Side-chain swaps in a minibinder against Embryonal stem cell-specific gene 1 protein

The binder covers a mostly helical surface of Embryonal stem cell-specific gene 1 protein, where methionines, aliphatic side chains and a tryptophan lie among positively charged arginines. It is a 79-residue minibinder that meets this surface mainly through its second to fifth helices. All structures and binding outcomes described here are computed, and none is measured.

Target sequence: EMEPRPTRTDIPPWVIVPEDLKDPEVFQVQTRLLEALFGPKGSRIPNIEQVSKTMLELKPLEASDLTEVMVYGNYLYKLRTRWMLQSMAERIRQRVERGMIKLEEAMQSLELGQIE

Starting binder sequence: MSPELIKKLKKEYILGRILGMSKETFIKMVIAIAEDAKEKNKTDEEILAQAQDSVKFFRDLKKIPGFDNEEAFKEFLKQ

The two are predicted to dock like this:
Amino acid sequence: EMEPRPTRTDIPPWVIVPEDLKDPEVFQVQTRLLEALFGPKGSRIPNIEQVSKTMLELKPLEASDLTEVMVYGNYLYKLRTRWMLQSMAERIRQRVERGMIKLEEAMQSLELGQIE
Amino acid sequence: MSPELIKKLKKEYILGRILGMSKETFIKMVIAIAEDAKEKNKTDEEILAQAQDSVKFFRDLKKIPGFDNEEAFKEFLKQ
């Protein structure tokens, strides 16, 4: 399976060697969680890249509710960045799930109060 | 791995845990650092520096406005 190559032309200065553009760390995130993780329209991505010394690319998967996140960079930098972003995405998913459950409970109580 | 390195890595572990880094994440990170160090003939001091840098990275990541906090969650719910 051919490893994805980046499509960006604006390569950050901390991604120096050609090997850093190969063999990205890859994980998937629900597309609906991207704004919470990366900010509106990915506005937080440059800050994350600078702090982590990596380059990120997002690839929405067609006919899916998932977006593939690719992390390029030095071996150790891309590994630790993937682990921490995955951890954050999972915490966001869990908070969203808990919030939806509370909303559903509130809506059911309102509906039950209307049905007498 | 020298006893002095192990003692210093335990200090970094404690700092990471205070910052909210899981035990599993720290251990995986140190293993990856040690394996990379063996391949590239890095010294104990270089191993420690990489561990310190990784804990610093976690701290700096948490400093990014809106990252992993209540405000980011509230913005998500507005959608």
């Amino acid at each position: 399976e051919m490893e994805p190559r980046p499509t960006r032309t604006d390569i950050p200065p901390w991604v120096i060697v050609p090997e850093d553009l190969k063999d990205p760390e890859v994980f998937q995130v629900q597309t609906r969680l991207l704004e919470a993780l990366f900010g509106p329209k990915g506005s937080r991505i440059p800050n994350i890249e600078q702090v982590s010394k990596t380059m990120l690319e997002l690839k929405p998967l067609e006919a899916s509710d998932l977006t593939e996140v690719m992390v390029y960079g030095n071996y150790l930098y891309k590994l630790r960045t993937r682990w921490m972003l995955q951890s954050m995405a999972e915490r966001i998913r869990q908070r969203v799930e808990r919030g939806m459950i509370k909303l559903e409970e509130a809506m059911q109580s309102l509906e039950l109060g209307q049905i007498e | 791995m020298s006893p002095e390195l192990i003692k210093k890595l335990k200090k970094e572990y404690i700092l990471g845990r205070i910052l909210g880094m899981s035990k599993e994440t720290f251990i995986k990170m140190v293993i990856a650092i040690a394996e990379d160090a063996k391949e590239k003939n890095k010294t104990d001091e270089e191993i420690l520096a990489q561990a310190q840098d990784s804990v610093k990275f976690f701290r700096d990541l948490k400093k990014i406005p809106g990252f992993d906090n209540e405000e980011a969650f509230k913005e998500f719910l507005k959608q």

In the starting model, binder helix 2 lies against target Leu76 and Trp83. Helix 3 directs Asp53 and Ser54 toward target Arg80 and sets Phe57, Phe58 and Leu61 against target Met84. Phe67 of helix 4 sits in a largely nonpolar patch around target Ile48 and Met88, and helix 5 reaches target Arg95 and Val96. Each variant is made from, and compared with, the best design so far, called the working design. Target residues are identified as such, and all others belong to the binder.

(1) Lys28Ser and Ala32Leu, both in helix 2, reduce predicted binding. Ser28 keeps the contact that lysine makes with target Trp83. Ala32 only grazes the target, whereas Leu32 rests against target Tyr75, Leu79 and Trp83, and nearby Asp36 loses its contact with target Leu76. The added bulk may alter how the helix seats, although the effects of the two swaps cannot be separated. Neither is kept.

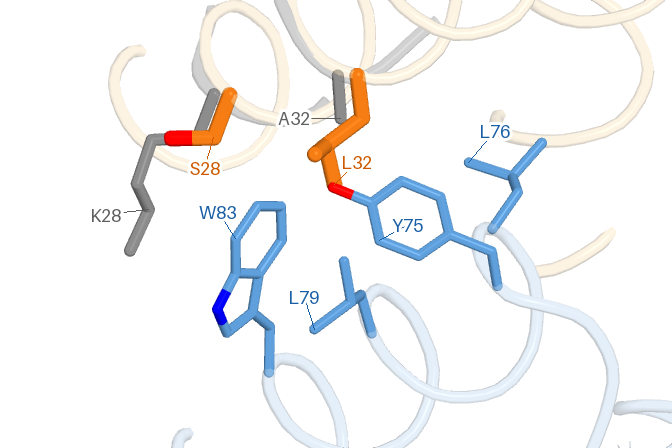
Ala32Leu and Lys28Ser beside target Tyr75, Leu76, Leu79 and Trp83, with old side chains in gray, new ones in orange and target residues in blue. Throughout, dashed lines are the polar contacts of just the one model drawn; the discussion ignores those that don't recur across predictions.

(2) With Phe67Trp in helix 4 and Glu71Pro in helix 5, the modelled interface improves. Trp67 retains the phenylalanine's contacts with target Arg44, Ile48 and Met88 but gives up target Leu37 and Leu85. Pro71 lies against target Arg95, where the glutamate has no consistent partner. The gain could come from the larger ring, the new proline contact or a stiffer backbone at the start of helix 5. Both swaps enter the working design.

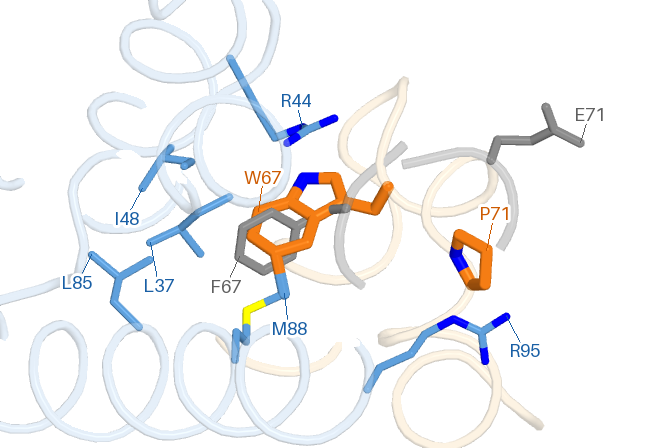
Phe67Trp and Glu71Pro with target Leu37, Arg44, Ile48, Leu85, Met88 and Arg95.

(3) Asp60Tyr in helix 3 and Ala72Asp in helix 5 sharply reduce predicted binding. Tyr60 makes fuller contact with target Val51, but Ile64 loses its own contact there. Asp72 trades the alanine's packing against target Arg91 and Ile92 for a salt bridge to target Arg98, and Phe76 leaves target Met84 and Met88. New charge pairs, including Glu70 with target Arg95, apparently do not make up for the lost nonpolar packing. The pair is discarded.

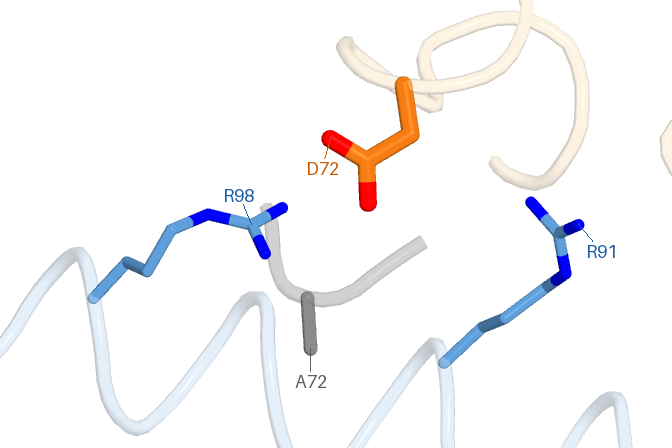
Ala72Asp near target Arg91 and Arg98, with the old binder laid onto the new pose.

(4) Pro65Arg, in helix 4, causes the modelled interface to deteriorate. The proline only brushes target Arg44 and Asn47, while the arginine extends to target Met88. The binder shifts, and Trp67 loses target Arg44 and Ile48. Proline may matter here for shaping the start of the helix more than for any direct contact, and it stays in the working design.

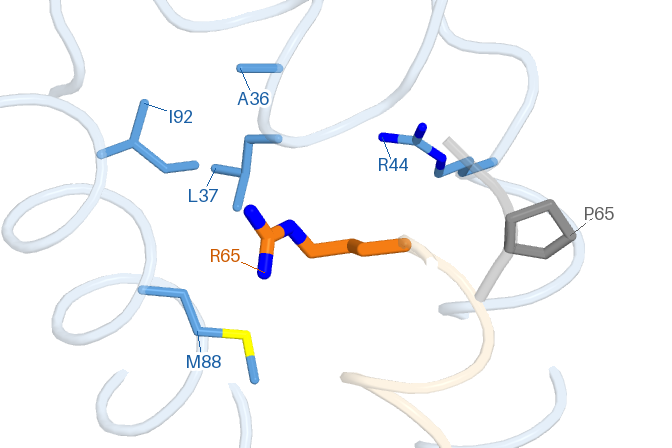
Pro65Arg with target Ala36, Leu37, Arg44, Met88 and Ile92, the old binder superimposed on the new pose.

(5) Met29Leu, in helix 2, leaves predicted binding essentially unchanged. Leucine touches target Arg80 and Trp83 just as methionine does, which suggests that either medium-sized nonpolar side chain can cover this spot. The working design keeps the methionine.

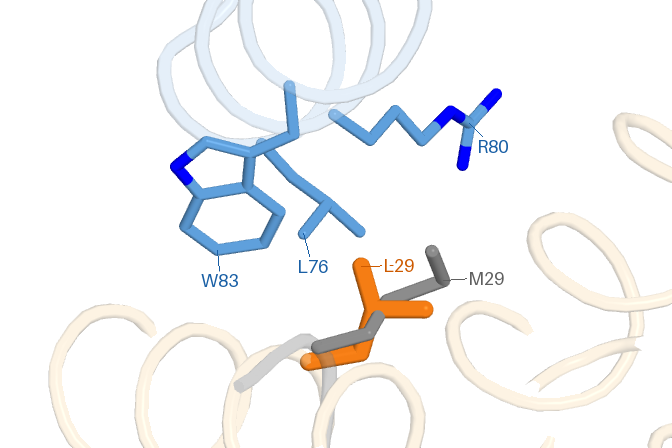
Met29Leu beside target Leu76, Arg80 and Trp83.

(6) After Phe57Leu in helix 3, predicted binding is greatly reduced. Leucine reaches the same target residues as the ring, namely Val51, Ser52, Arg80 and Met84. The binder nevertheless moves, separating Asp36 from target Tyr75, Ile64 from target Val51 and Trp67 from target Arg44. The broad, flat ring probably fills this central site in a way that positions the rest of the interface, which a smaller, branched side chain does not reproduce. Phe57 is retained.

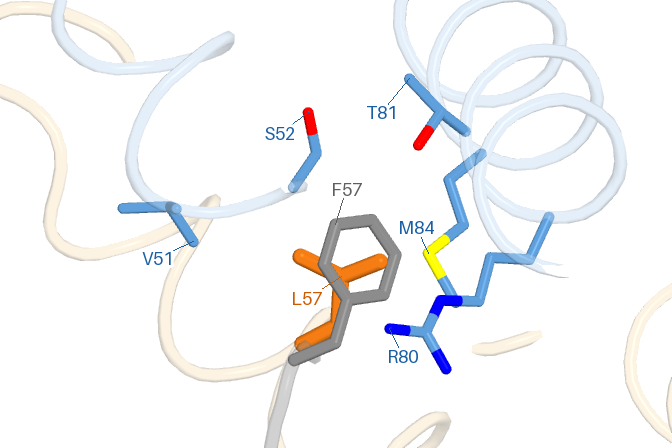
Phe57Leu among target Val51, Ser52, Arg80, Thr81 and Met84.

(7) Met29Leu in helix 2, now paired with Ser54Asp in helix 3, improves predicted binding. Leu29 again preserves the contacts with target Arg80 and Trp83. At position 54, a hydrogen bond to target Arg80 becomes a salt bridge, while elsewhere Ile33 loses target Leu76. Because Met29Leu alone is neutral, the aspartate is the likely source of the gain, placing a further negative charge against an arginine that Asp53 already engages. Both swaps are carried forward.

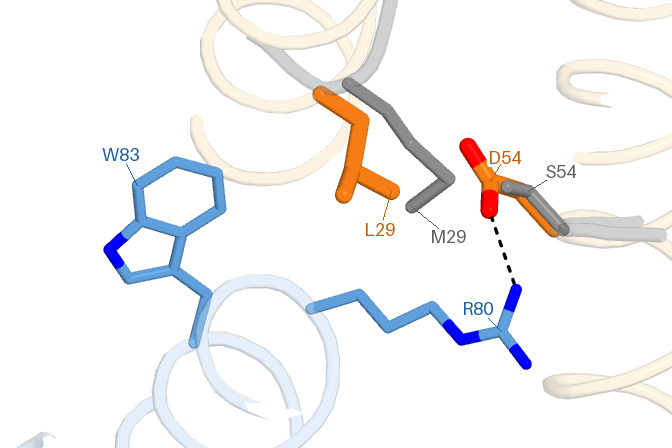
Met29Leu and Ser54Asp with target Arg80 and Trp83.

(8) With Asp60Ser in helix 3, the modelled interface deteriorates. In the working design the aspartate rests against target Val51, which the shorter serine scarcely reaches. No other contact changes, so the cost plausibly comes from this lost packing, though removal of the charge or serine's weaker preference for helices could contribute. The swap is dropped.

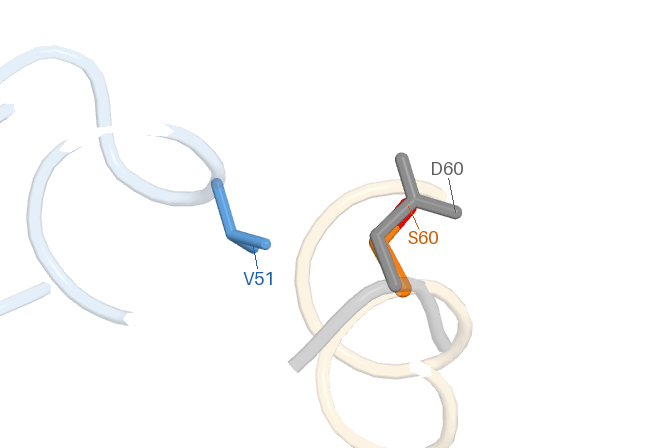
Asp60Ser next to target Val51.

(9) Trp67His, in helix 4, improves the modelled interface. Tryptophan spans target Leu37, Arg44, Ile48 and Met88, whereas histidine settles against target Met84 and Met88. The contacts of the binder's final stretch also change: Ala72 gains target Met88, Phe73 gains target Met84 and Gln79 forms a hydrogen bond to target Ser87. In exchange, Pro71, Ala72 and Phe76 lose their packing against target Arg95, Arg91 and Met88, respectively. The smaller ring may let helix 5 fit better around the methionines. His67 joins the working design.

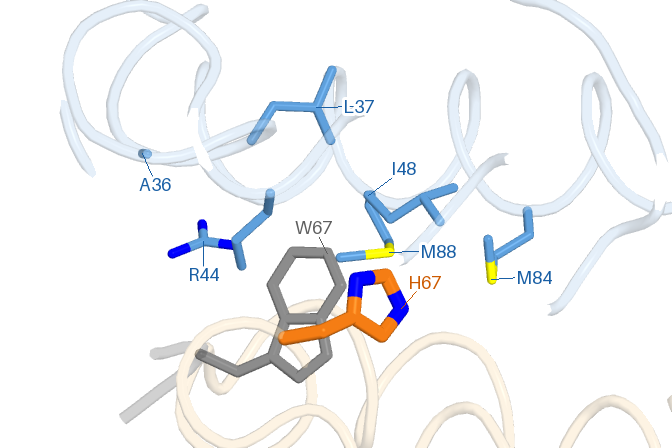
Trp67His with target Ala36, Leu37, Arg44, Ile48, Met84 and Met88.

(10) Pro71Trp and Phe76Asn, both in helix 5, strongly reduce predicted binding. Pro71 has only a glancing contact with target Arg95, but Phe76 covers target Trp83, Met84 and Ser87. Neither replacement finds a lasting partner, the binder is displaced, and His67 loses target Met84. Exchanging a well-seated ring for a small polar amide seems the likelier cause, although neither swap is tested alone. Both are set aside.

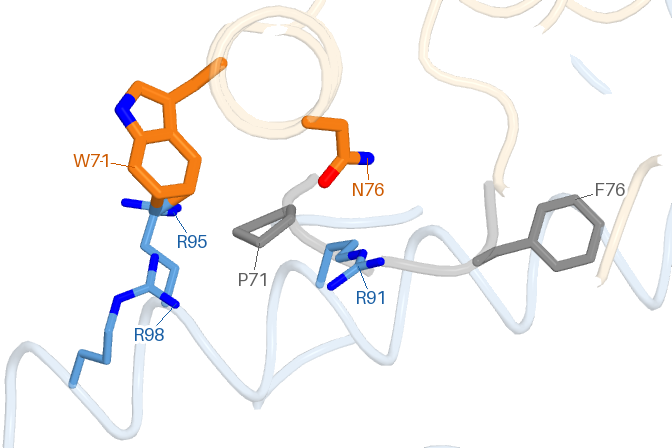
Phe76Asn and Pro71Trp with target Arg91, Arg95 and Arg98, the old binder overlaid on the new pose.

(11) When Pro65Arg is repeated in helix 4 of the current working design, the modelled interface deteriorates severely. Pro65 now makes no persistent target contact. The arginine again reaches target Met88, and this time it also lies close to the like charge of target Arg44. The binder shifts, and Asp53 loses its salt bridge to target Lys53. Both attempts are consistent with a structural role for the proline, and repulsion may add to the larger penalty here. Pro65 remains.

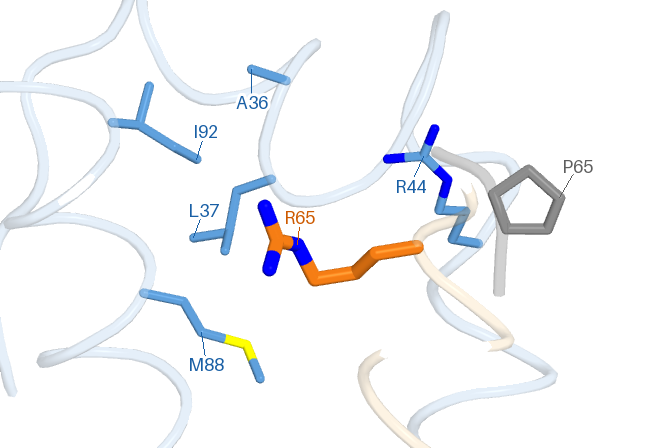
Pro65Arg near target Ala36, Leu37, Arg44, Met88 and Ile92, with the old binder laid onto the new pose.

(12) Combining Ile33Val in helix 2 with Phe76Met in helix 5 greatly reduces predicted binding. Position 33 stays at the fringe of target Leu76 with either side chain. Met76, however, leaves the phenylalanine's site on target Trp83, Met84 and Ser87 for target Val96, and the binder repositions, breaking the link between Asp53 and target Lys53. The contacts point to position 76, where a flexible nonpolar chain may be a poor substitute for a ring, but an effect of Val33 is not excluded. Neither swap is adopted.

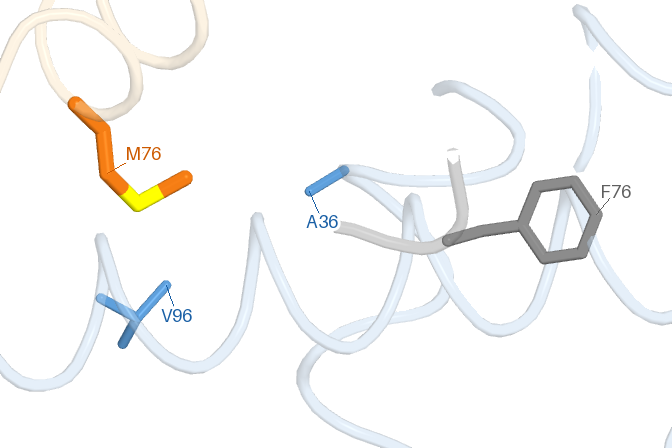
Phe76Met with target Ala36 and Val96, the old binder superimposed on the new pose.

(13) With Leu61Phe in helix 3 and Phe76Leu in helix 5, predicted binding falls steeply. Leu61 contacts target Val51 and Met84, while the larger Phe61 reaches target Ile48, Met84, Leu85 and Met88. Leu76 moves from the patch around target Trp83 to target Arg32, Leu33 and Val96. In the altered pose, Thr25 and Asp36 lose target Trp83 and Tyr75, respectively. Either swap could be responsible, though displacement is common to the variants lacking Phe76. The working design stands.

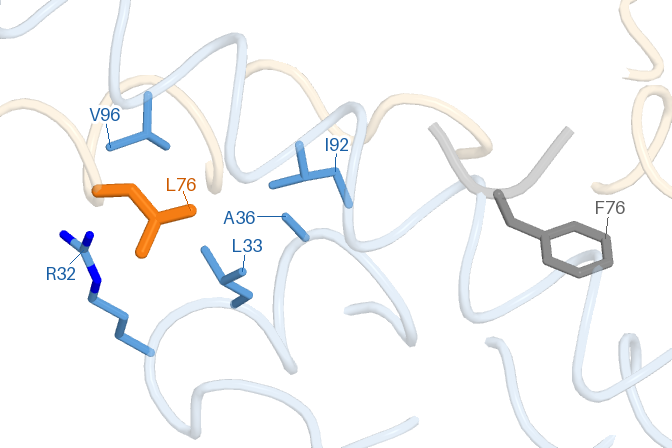
Phe76Leu with target Arg32, Leu33, Ala36, Ile92 and Val96, the old binder overlaid on the new pose.

(14) Asp36Asn, in helix 2, reduces predicted binding by a wide margin. The aspartate lies against target Tyr75 and Leu76, and with asparagine the binder can no longer be placed reliably. The two side chains are similar in size, which suggests a role for the charge, but Asp36 has no salt bridge to the target and its contacts do not explain so large an effect. The aspartate is kept.

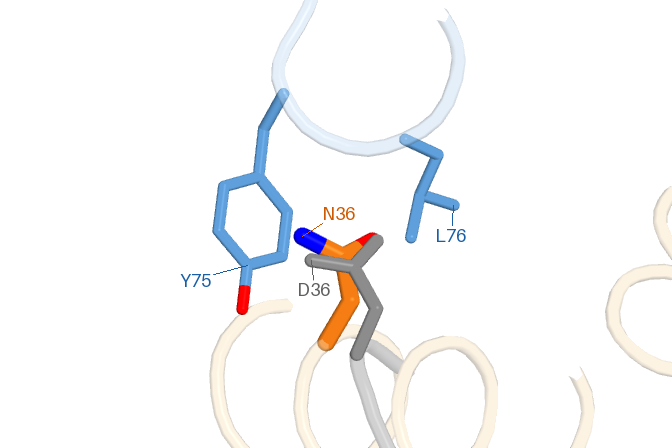
Asp36Asn beside target Tyr75 and Leu76.

(15) Asp36Trp in helix 2 and Gly66Asp in helix 4 make the modelled interface deteriorate sharply. Before the swaps, Asp36 contacts target Tyr75 and Leu76, and Gly66 skims target Arg44. Afterward the pose is too uncertain for contacts to be assigned. Losing Asp36 may be sufficient, as the asparagine variant suggests, although the bulk of tryptophan or the loss of glycine's backbone freedom could also count. The pair is not carried forward.

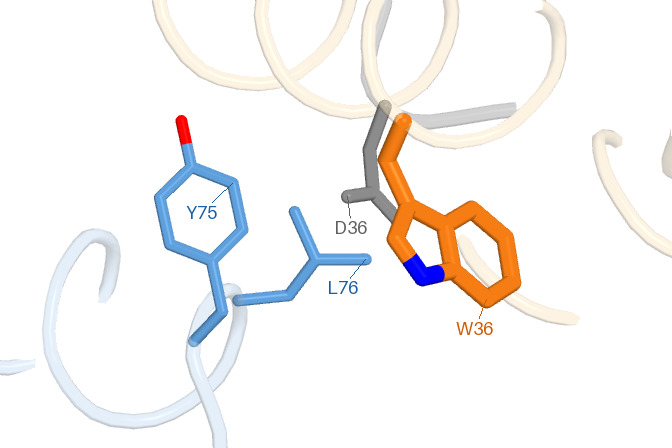
Asp36Trp beside target Tyr75 and Leu76.

(16) With Glu70Gly in the loop before helix 5 and Ala72Phe within that helix, predicted binding is much reduced. Glu70 touches target Ile92 and forms a salt bridge with target Arg95, while Ala72 fits against target Met88 and Ile92. The variant yields no dependable arrangement of the complex. Glycine cannot supply the charge pair, and phenylalanine may be too large for the alanine's space, so either could account for the result. Both swaps are discarded.

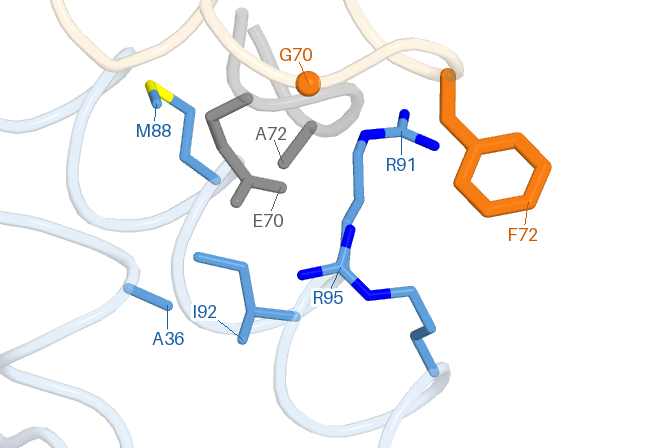
Ala72Phe and Glu70Gly with target Ala36, Met88, Arg91, Ile92 and Arg95, the variant laid onto the earlier design's pose.

(17) Asp53Gln in helix 3, together with Pro71Tyr in helix 5, severely reduces predicted binding. Asp53 forms salt bridges with target Lys53 and Arg80, whereas Pro71 hardly meets target Arg95. The variant's position on the target is unresolved. Neutral glutamine cannot preserve those salt bridges, which is a plausible cause, but replacing the proline may also disturb helix 5. Neither swap is kept.

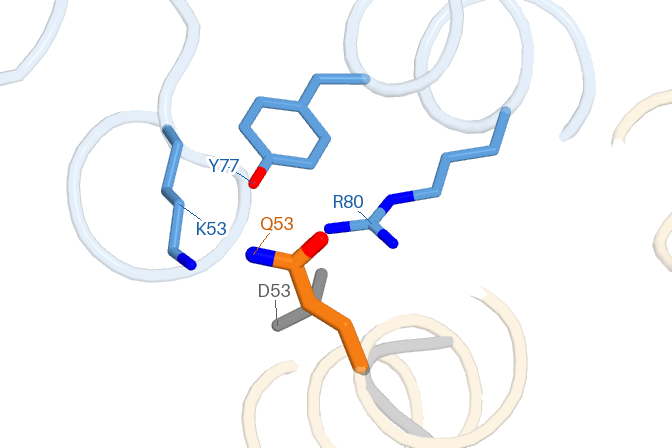
Asp53Gln with target Lys53, Tyr77 and Arg80, the variant laid onto the earlier design's pose.

The best design overall is variant 9, which differs from the start by Met29Leu, Ser54Asp, Phe67His and Glu71Pro. Its predicted binding is greatly improved over the starting design, and its interface is modelled with confidence.

Final binder sequence: MSPELIKKLKKEYILGRILGMSKETFIKLVIAIAEDAKEKNKTDEEILAQAQDDVKFFRDLKKIPGHDNEPAFKEFLKQ

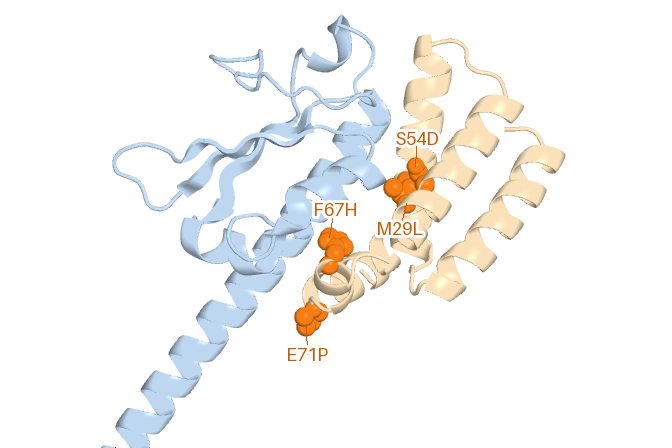
The whole final complex, with the target in pale blue, the binder in pale orange and side chains that differ from the start as orange spheres.

Against this target, the predictions favor a nonpolar center flanked by acidic side chains. On helix 3, they favor an aromatic Phe57 against target Val51 and Arg80, supported by Asp60, Leu61 and the loop residue Ile64 around target Val51. Aspartates at positions 53 and 54 pair with target Arg80, and Asp53 also reaches target Lys53. Over target Met84 and Met88, the compact His67 is preferred to tryptophan. Helix 2 does best with Asp36 beside target Tyr75 and Leu76, and accepts methionine or leucine at position 29. Evidence from paired swaps, which is less direct, supports an aromatic Phe76 on target Trp83 and Met84, a small Ala72, an acidic Glu70 facing target Arg95, and proline at position 71.

The predictions disfavor trimming Phe57 to leucine or Asp60 to serine, neutralizing Asp36, and replacing Pro65 with arginine. They probably also disfavor removing the charge at position 53 or the ring at position 76. Added contacts alone are a poor guide, since several variants gain them locally while losing established contacts elsewhere, and their predicted binding is reduced.